# Mutating a minibinder along the helix face and edge strand of an N-acetyltransferase domain

The binder covered a patch on an N-acetyltransferase domain-containing protein from Hyphomicrobiales. That surface consisted of one face of a helix, an exposed strand near the C-terminus and the nearby N-terminal residues. All structures and effects on binding described here were computed, and none was measured.

Target sequence: MISKRPAIETDKPFLVWLEEACMREYAVALWGSWSPHLNARNSIDDCQIIANDGHDVGCVTVEKHSDHLWLDELFIEPAFQRRGIGSKILWSVIADAEGLETPLRLSVLTTNPALDFYLRHGFRIHQETAERQYLVRQCDPAAIRVVTQL

Starting 65-residue minibinder: MSDFDAELQEVLSDFLSRIVGMSEEEVEEYFQENLPGSDVFEFYDEDGKEKYLLEYNGDWYLIIR

The predicted pose of the binder on its target:
Amino acid sequence: MISKRPAIETDKPFLVWLEEACMREYAVALWGSWSPHLNARNSIDDCQIIANDGHDVGCVTVEKHSDHLWLDELFIEPAFQRRGIGSKILWSVIADAEGLETPLRLSVLTTNPALDFYLRHGFRIHQETAERQYLVRQCDPAAIRVVTQL
Amino acid sequence: MSDFDAELQEVLSDFLSRIVGMSEEEVEEYFQENLPGSDVFEFYDEDGKEKYLLEYNGDWYLIIR
């Protein structure tokens, strides 16, 4: 069973390792070096740990802005990739955006092959730079049907 | 509304009536039995409210307790 929980300070060594495991190759391909993003951060307040059958396997970080949600990080450790975990977590973030009636935005390094993953989930490229592709998914009420007790 | 949609609606309504006290394994077993081919997972929002995301026949359903 896949679950999410808020990150706490003792999760930081895992998060540092996870970022490197997921991103180092693409950063080196782009800049020729690796500079961990997490070391520049003072806070993990919006970060959630992803667990699969009680094992920590990833993280997701979503920032709420006045006119959109920003998906800052979605990392699944390499050994657990290609099992649908990333898609399930992304759909939970999409569901949150749909409930708030707001777009979902993110960026991907141009060297990172995750672009196709996001395109399959209804994201589109709205801006590109030499380093990043900026993506947006608009609300689509037909994509998720809400069921509540009456 | 099609007969298929009506059956799905009946299953989801029944699930919502029974959900109190079900474990994660019991929820998975319920959907395996009542909607073969579906995939369900549980998550909690910021307020700790329990939610389920269900995929069935290419469609996604957000089930709120």

In the starting model, the binder's third strand paired with the target's edge strand through backbone hydrogen bonds from W60, L62 and I64 to target R145 and V147. The binder's sheet lay across target helix residues K88, W91, S92 and A95, while its two helices reached the target's termini. Each variant was compared with the parent sequence, meaning the best design up to that point. All mutations were in the binder.

## The strand pairing and the rim of the patch

I64Y, on the third strand, was expected to enhance affinity greatly. The isoleucine had packed against target T148 and hydrogen-bonded to the backbone of V147. Tyrosine kept both interactions, extended the packing to target V146 and added a backbone hydrogen bond to T148, while binder R65 gained a hydrogen bond to target Q149. The larger ring probably covered more of the edge strand and settled the end of the pairing. This variant became the parent sequence.

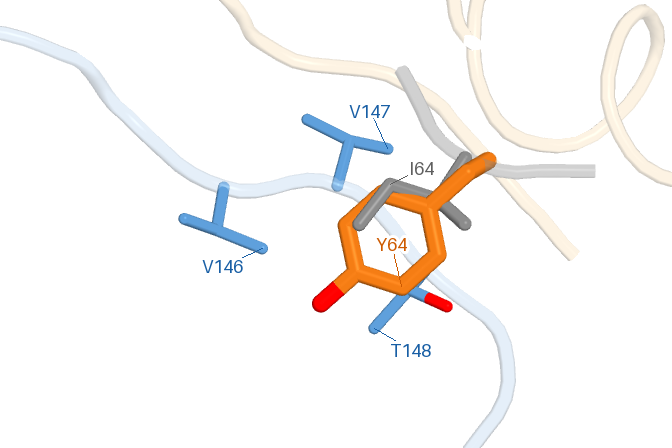
I64Y beside target V146, V147 and T148, with the old side chain in gray, the new one in orange and target residues in blue. The close-ups each come from a single predicted structure, whose polar contacts are dashed; a bond that most other predictions lack is treated as absent in the text.

D39N, on the first strand, was predicted to be deleterious. The aspartate had formed a salt bridge with target K88, whereas asparagine only grazed the lysine. Since the two side chains are nearly the same size, the missing negative charge was the likely cause. D39 stayed.

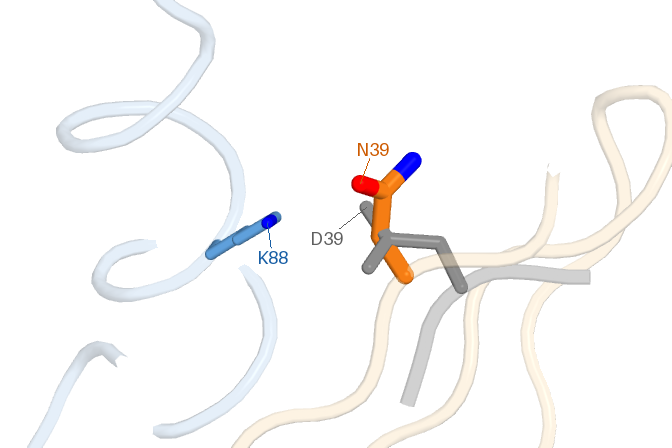
D39N and target K88.

Combining R18N, L53M, E55R and Y64I gave a poorer predicted binder. Reverting position 64 gave up the packing on target V146 and the hydrogen bonds to T148 and Q149. On the second strand, M53 still reached target S92 but lacked the leucine's contact with W91, which R55 merely brushed. Position 18 stayed clear of the target. Losing the tyrosine plausibly mattered, given its effect alone, but the others may have contributed, and none was kept.

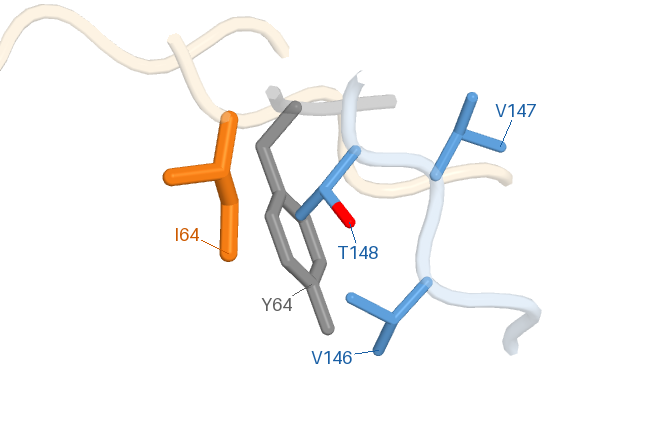
Y64I beside target V146, V147 and T148.

E28I, in the second helix, was expected to reduce affinity sharply and was discarded. The glutamate had rested against target M1, and with isoleucine the complex could no longer be modelled reliably. A β-branched, nonpolar residue may have suited this helix poorly, but one peripheral contact did not explain so large an effect.

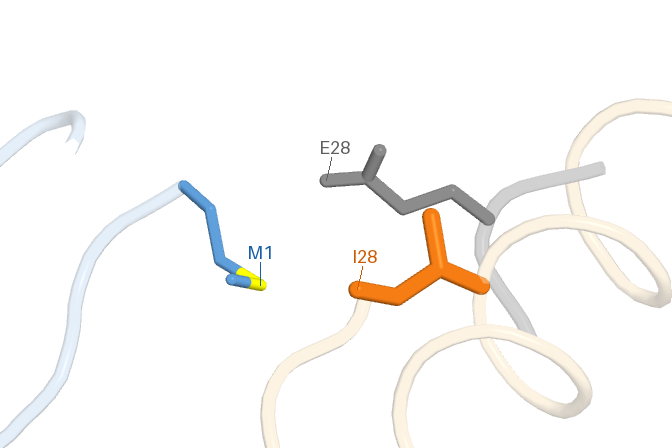
E28I and target M1.

## The binder's loops

E46I, in the loop after the first strand, was predicted to be beneficial and was carried forward. The glutamate had made only glancing contact with target K64 and L100. Isoleucine packed against target K64 and D96, and a backbone hydrogen bond formed to D96. Removing a negative charge near that aspartate may have let the loop move in, where a nonpolar side chain could lie along the aliphatic part of the lysine.

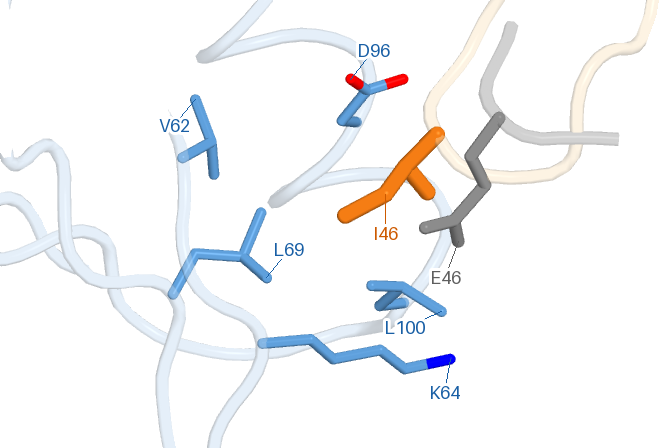
E46I among target V62, K64, L69, D96 and L100.

S2F, near the binder's N-terminus, was predicted to be neutral. Neither serine nor phenylalanine made lasting contact with the target, so the ring apparently had nothing to bury itself against. The parent sequence was unchanged.

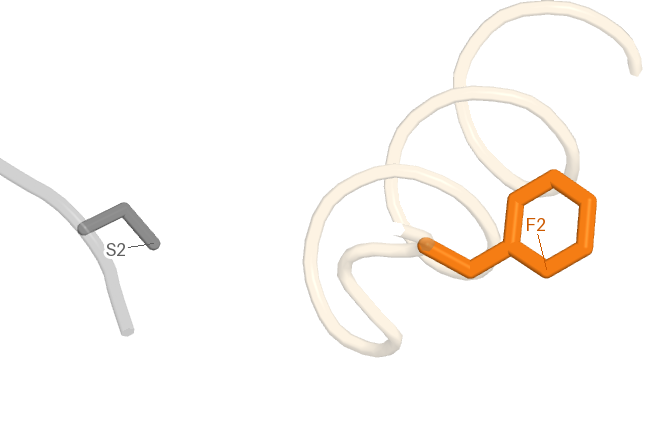
S2F, with the old binder superimposed on the new pose and no target residue near enough to draw.

The D47P variant was a poorer predicted binder and was dropped. Position 47 had no stable target contact with either residue, yet its neighbor I46 lost its packing on target K64 and D96 and its backbone hydrogen bond. Proline restricts the backbone, including that of the preceding residue, so it probably bent the loop out of its binding shape.

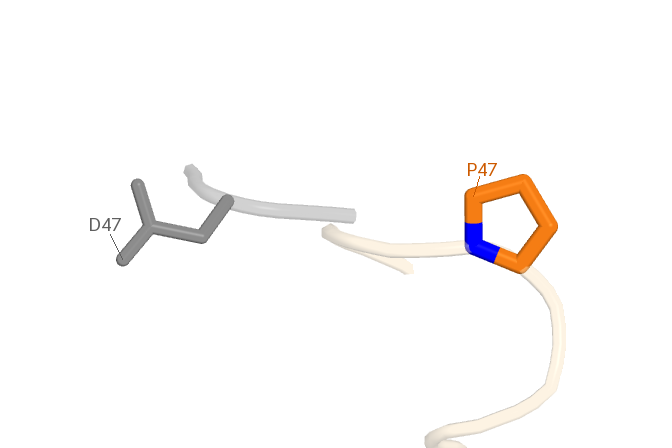
D47P, with the old binder overlaid on the new pose and no target residue within drawing range.

Together, D3E, I46E and R65N were expected to reduce affinity. The restored E46 formed a salt bridge with target K64 but gave up the isoleucine's packing and the hydrogen bond to D96. At the binder's C-terminus, N65 lost the hydrogen bond to target Q149, and E3 lost a faint contact with R145. The result agreed with the earlier preference for isoleucine at 46, although the effects could not be separated. The parent sequence was retained.

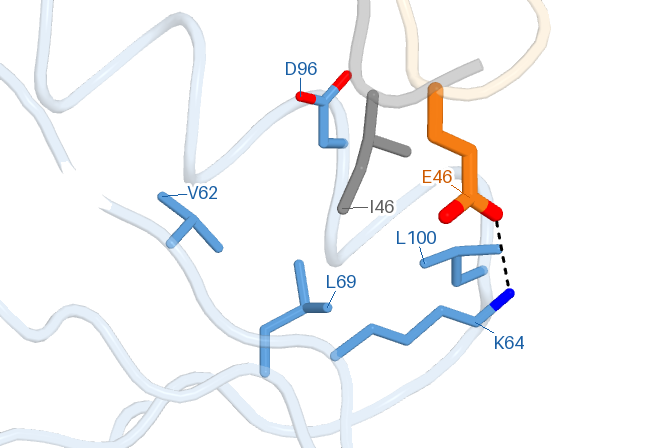
I46E among target V62, K64, L69, D96 and L100.

## The sheet face and its surroundings

Q9R, E55F and W60I jointly produced a better predicted binder. E55 had not engaged the target, but F55 packed against target K88 and W91, whose long aliphatic chain and indole ring make good partners for an aromatic group. On the adjacent strand, I60 kept the tryptophan's contact with target W91 and its backbone bond to R145, while exchanging K88 for I144. The smaller residue may have made room for F55. Position 9, in the first helix, remained away from the target. No mutation was tested alone, and all three entered the parent sequence.

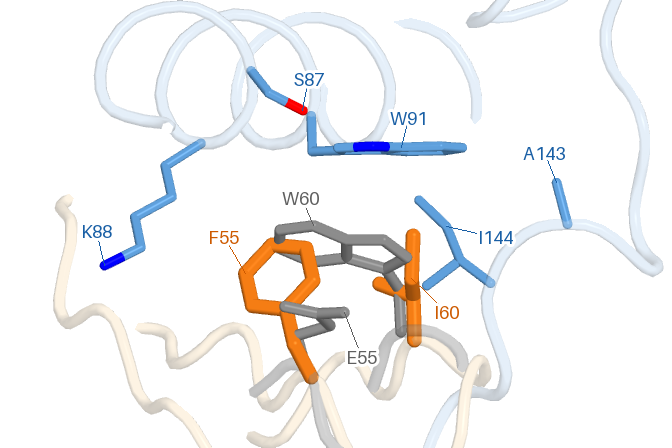
W60I and E55F with target S87, K88, W91, A143 and I144.

On this new background, S2F was again predicted to be neutral and was not adopted. The serine had just skimmed target R145, and phenylalanine found no persistent partner.

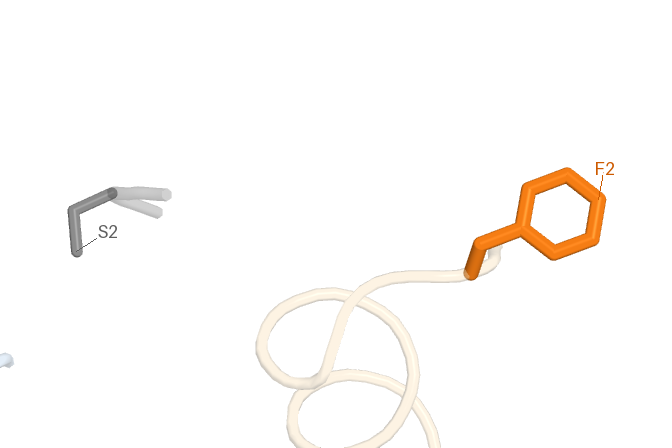
S2F, with the old binder laid over the new pose and no target residue close enough to show.

The set D45L, I46W, I60L and L62V was predicted to be strongly deleterious and was rejected. No dependable complex emerged, so the new contacts were unknown. In the parent sequence, D45 had sat near the like-charged target D96, I46 had anchored the loop, and I60 and L62 had packed on target W91 and A95 while pairing with the edge strand. Tryptophan may have been too bulky for the loop, or valine too short to reach A95, but neither idea was tested separately.

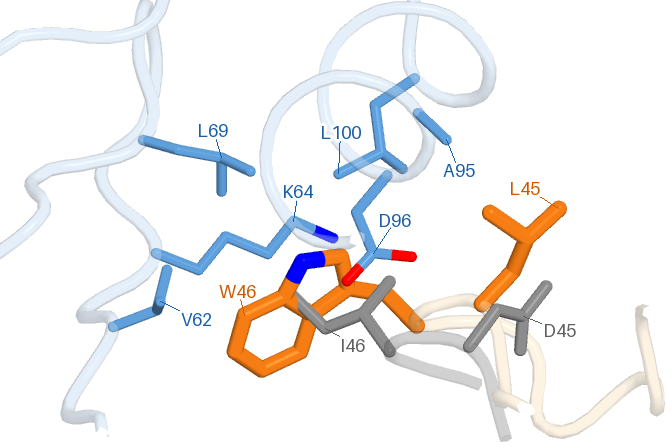
I46W and D45L among target V62, K64, L69, A95, D96 and L100.

With E25D, Y61R and L62Q, the design was a much poorer predicted binder, and none of these was kept. Y61 had packed on target R145. Its replacement reached V147 but placed a positive charge beside R145, and the salt bridge from binder D59 to that arginine disappeared. Q62 preserved the backbone pairing but lost the leucine's packing on target A95, while D25 lost a slight touch with M1. Charge repulsion and a polar group at a nonpolar site were both plausible causes.

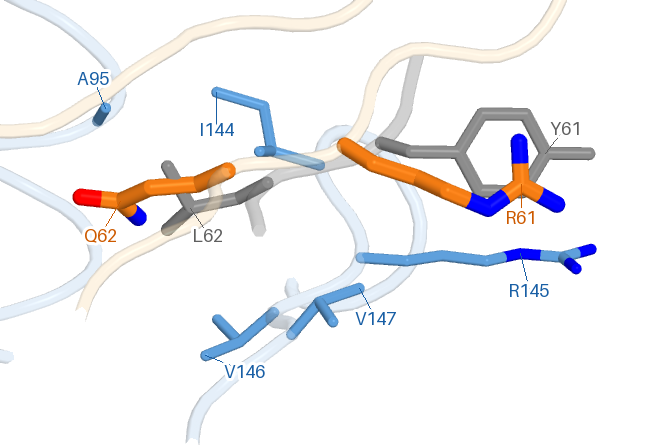
L62Q and Y61R with target A95 and I144 through V147.

## The third strand and its neighbors

S2F, F4L, Y44R and D59F were collectively expected to enhance affinity, and all were carried forward. The clearest change was at the start of the third strand, where F59 packed on target R145 in place of the aspartate's salt bridge. An aromatic ring can lie against arginine's flat guanidinium group, which may have outweighed an exposed ion pair. F2 only brushed R145, L4 lost a similarly light contact, and R44 grazed target K4 as the tyrosine had. Binder Y64 lost its backbone hydrogen bond to T148. D59F was a reasonable candidate for the gain, but no variant isolated it.

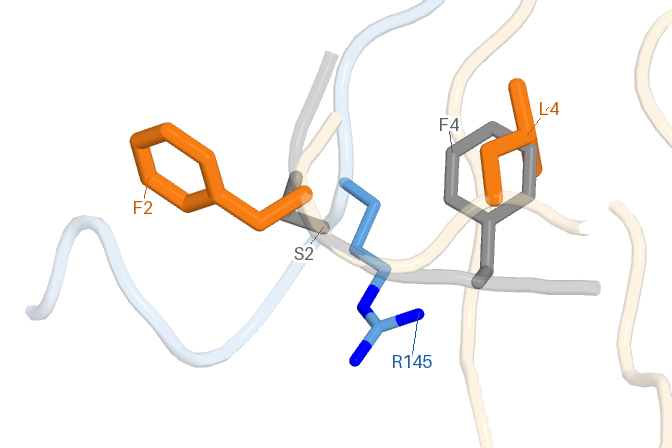
S2F and F4L near target R145.

A large drop in predicted affinity followed L16I, D39L, L53M and F59W, so the parent sequence stood. The variant had no trustworthy docked arrangement to inspect. It had removed the D39 salt bridge to target K88, already implicated by D39N. It had also reshaped the side chains packing on target T148 and Q149 (L16), W91 and S92 (L53), and R145 (F59). Several disruptions may have added up.

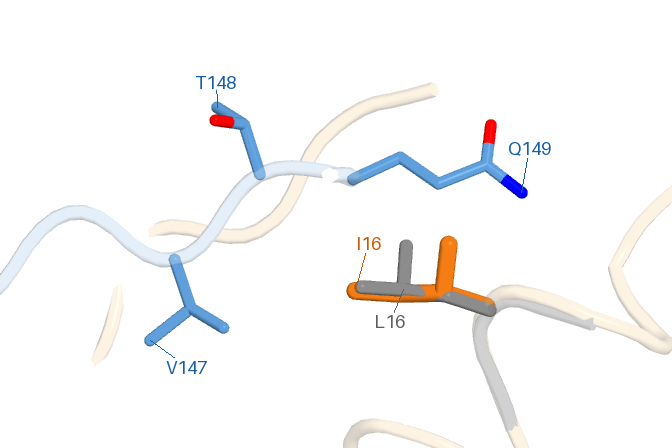
L16I beside target V147, T148 and Q149, with the variant superimposed on the earlier design's pose.

D45G, F55I, F59I and Y61Q were predicted to be highly deleterious as a group and were set aside. I55 lost the phenylalanine's packing on target W91 and scarcely reached K88. I59 and Q61 still contacted target R145, though without aromatic faces. Glycine removed the like-charge pairing of position 45 with target D96, but binder D47 then approached D96 instead. Binder L16 and L53 also lost contacts, and a new salt bridge from binder D5 to R145 did not compensate. The loss of three rings was a likely contributor, perhaps along with a looser backbone at the glycine.

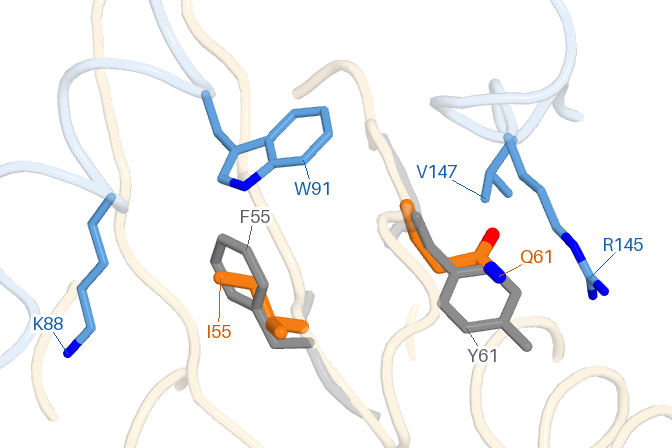
Y61Q and F55I with target K88, W91, R145 and V147.

Q32D, in the second helix, was expected to leave affinity about the same and was not retained. Neither residue engaged the target, consistent with a position that tolerated an added charge.

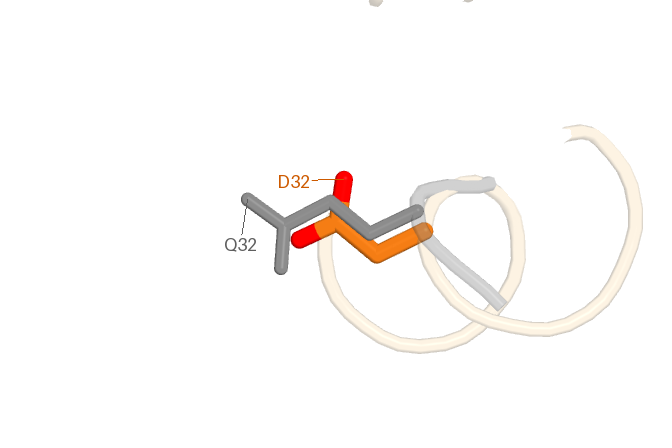
Q32D, with no target residue near enough to be drawn.

The combination of E24D, I60W and Y64Q was expected to reduce affinity substantially and was not carried forward. D24 still packed on target M1, and W60 made the same contacts as the isoleucine. However, binder F55 lost its packing on target K88 and W91, suggesting that the tryptophan crowded it out. Q64 kept the backbone bond to target V147 but, like isoleucine before it, missed V146. Either change could have been costly.

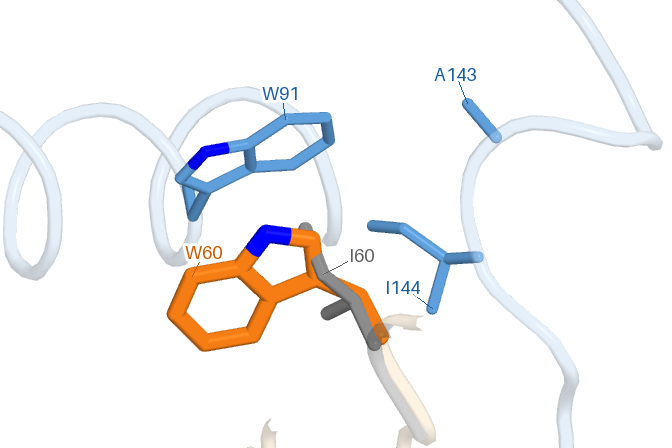
I60W with target W91, A143 and I144.

## The whole interface

The best design was the one that introduced S2F, F4L, Y44R and D59F, on top of Q9R, E46I, E55F, W60I and I64Y. It was a far better predicted binder than the starting design, and its interface was modelled with confidence.

Best sequence: MFDLDAELREVLSDFLSRIVGMSEEEVEEYFQENLPGSDVFEFRDIDGKEKYLLFYNGFIYLIYR

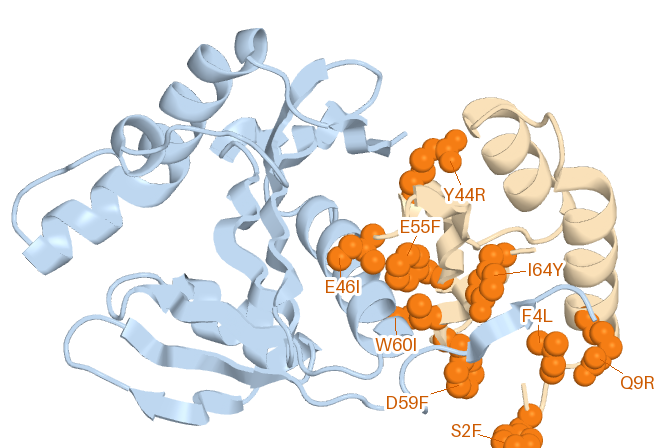
The whole final complex, with the target in pale blue, the binder in pale orange and side chains that differ from the start as orange spheres.

The predictions favored a binder that paired its third strand with target R145 and V147 and covered the surrounding surface with nonpolar side chains. The clearest preferences, each tested alone, were tyrosine at binder position 64 over target V146 and T148, a negative charge at 39 facing K88, and isoleucine at 46 against K64 and D96.

Variants with several mutations gave less certain support for phenylalanine at 55 over target K88 and W91, a compact isoleucine beside it at 60, and aromatic rings at 59 and 61 against R145. The best design also kept binder L62 on target A95, L53 and F41 on the helix face, and L12 and L16 on the end of the edge strand.

The predictions argued against proline at 47 and isoleucine at 28, and more tentatively against a positive charge at 61, a polar residue at 62 or tryptophan at 60 alongside F55. Mutations at positions 2 and 32, which had little or no contact with the target, made no appreciable predicted difference on their own.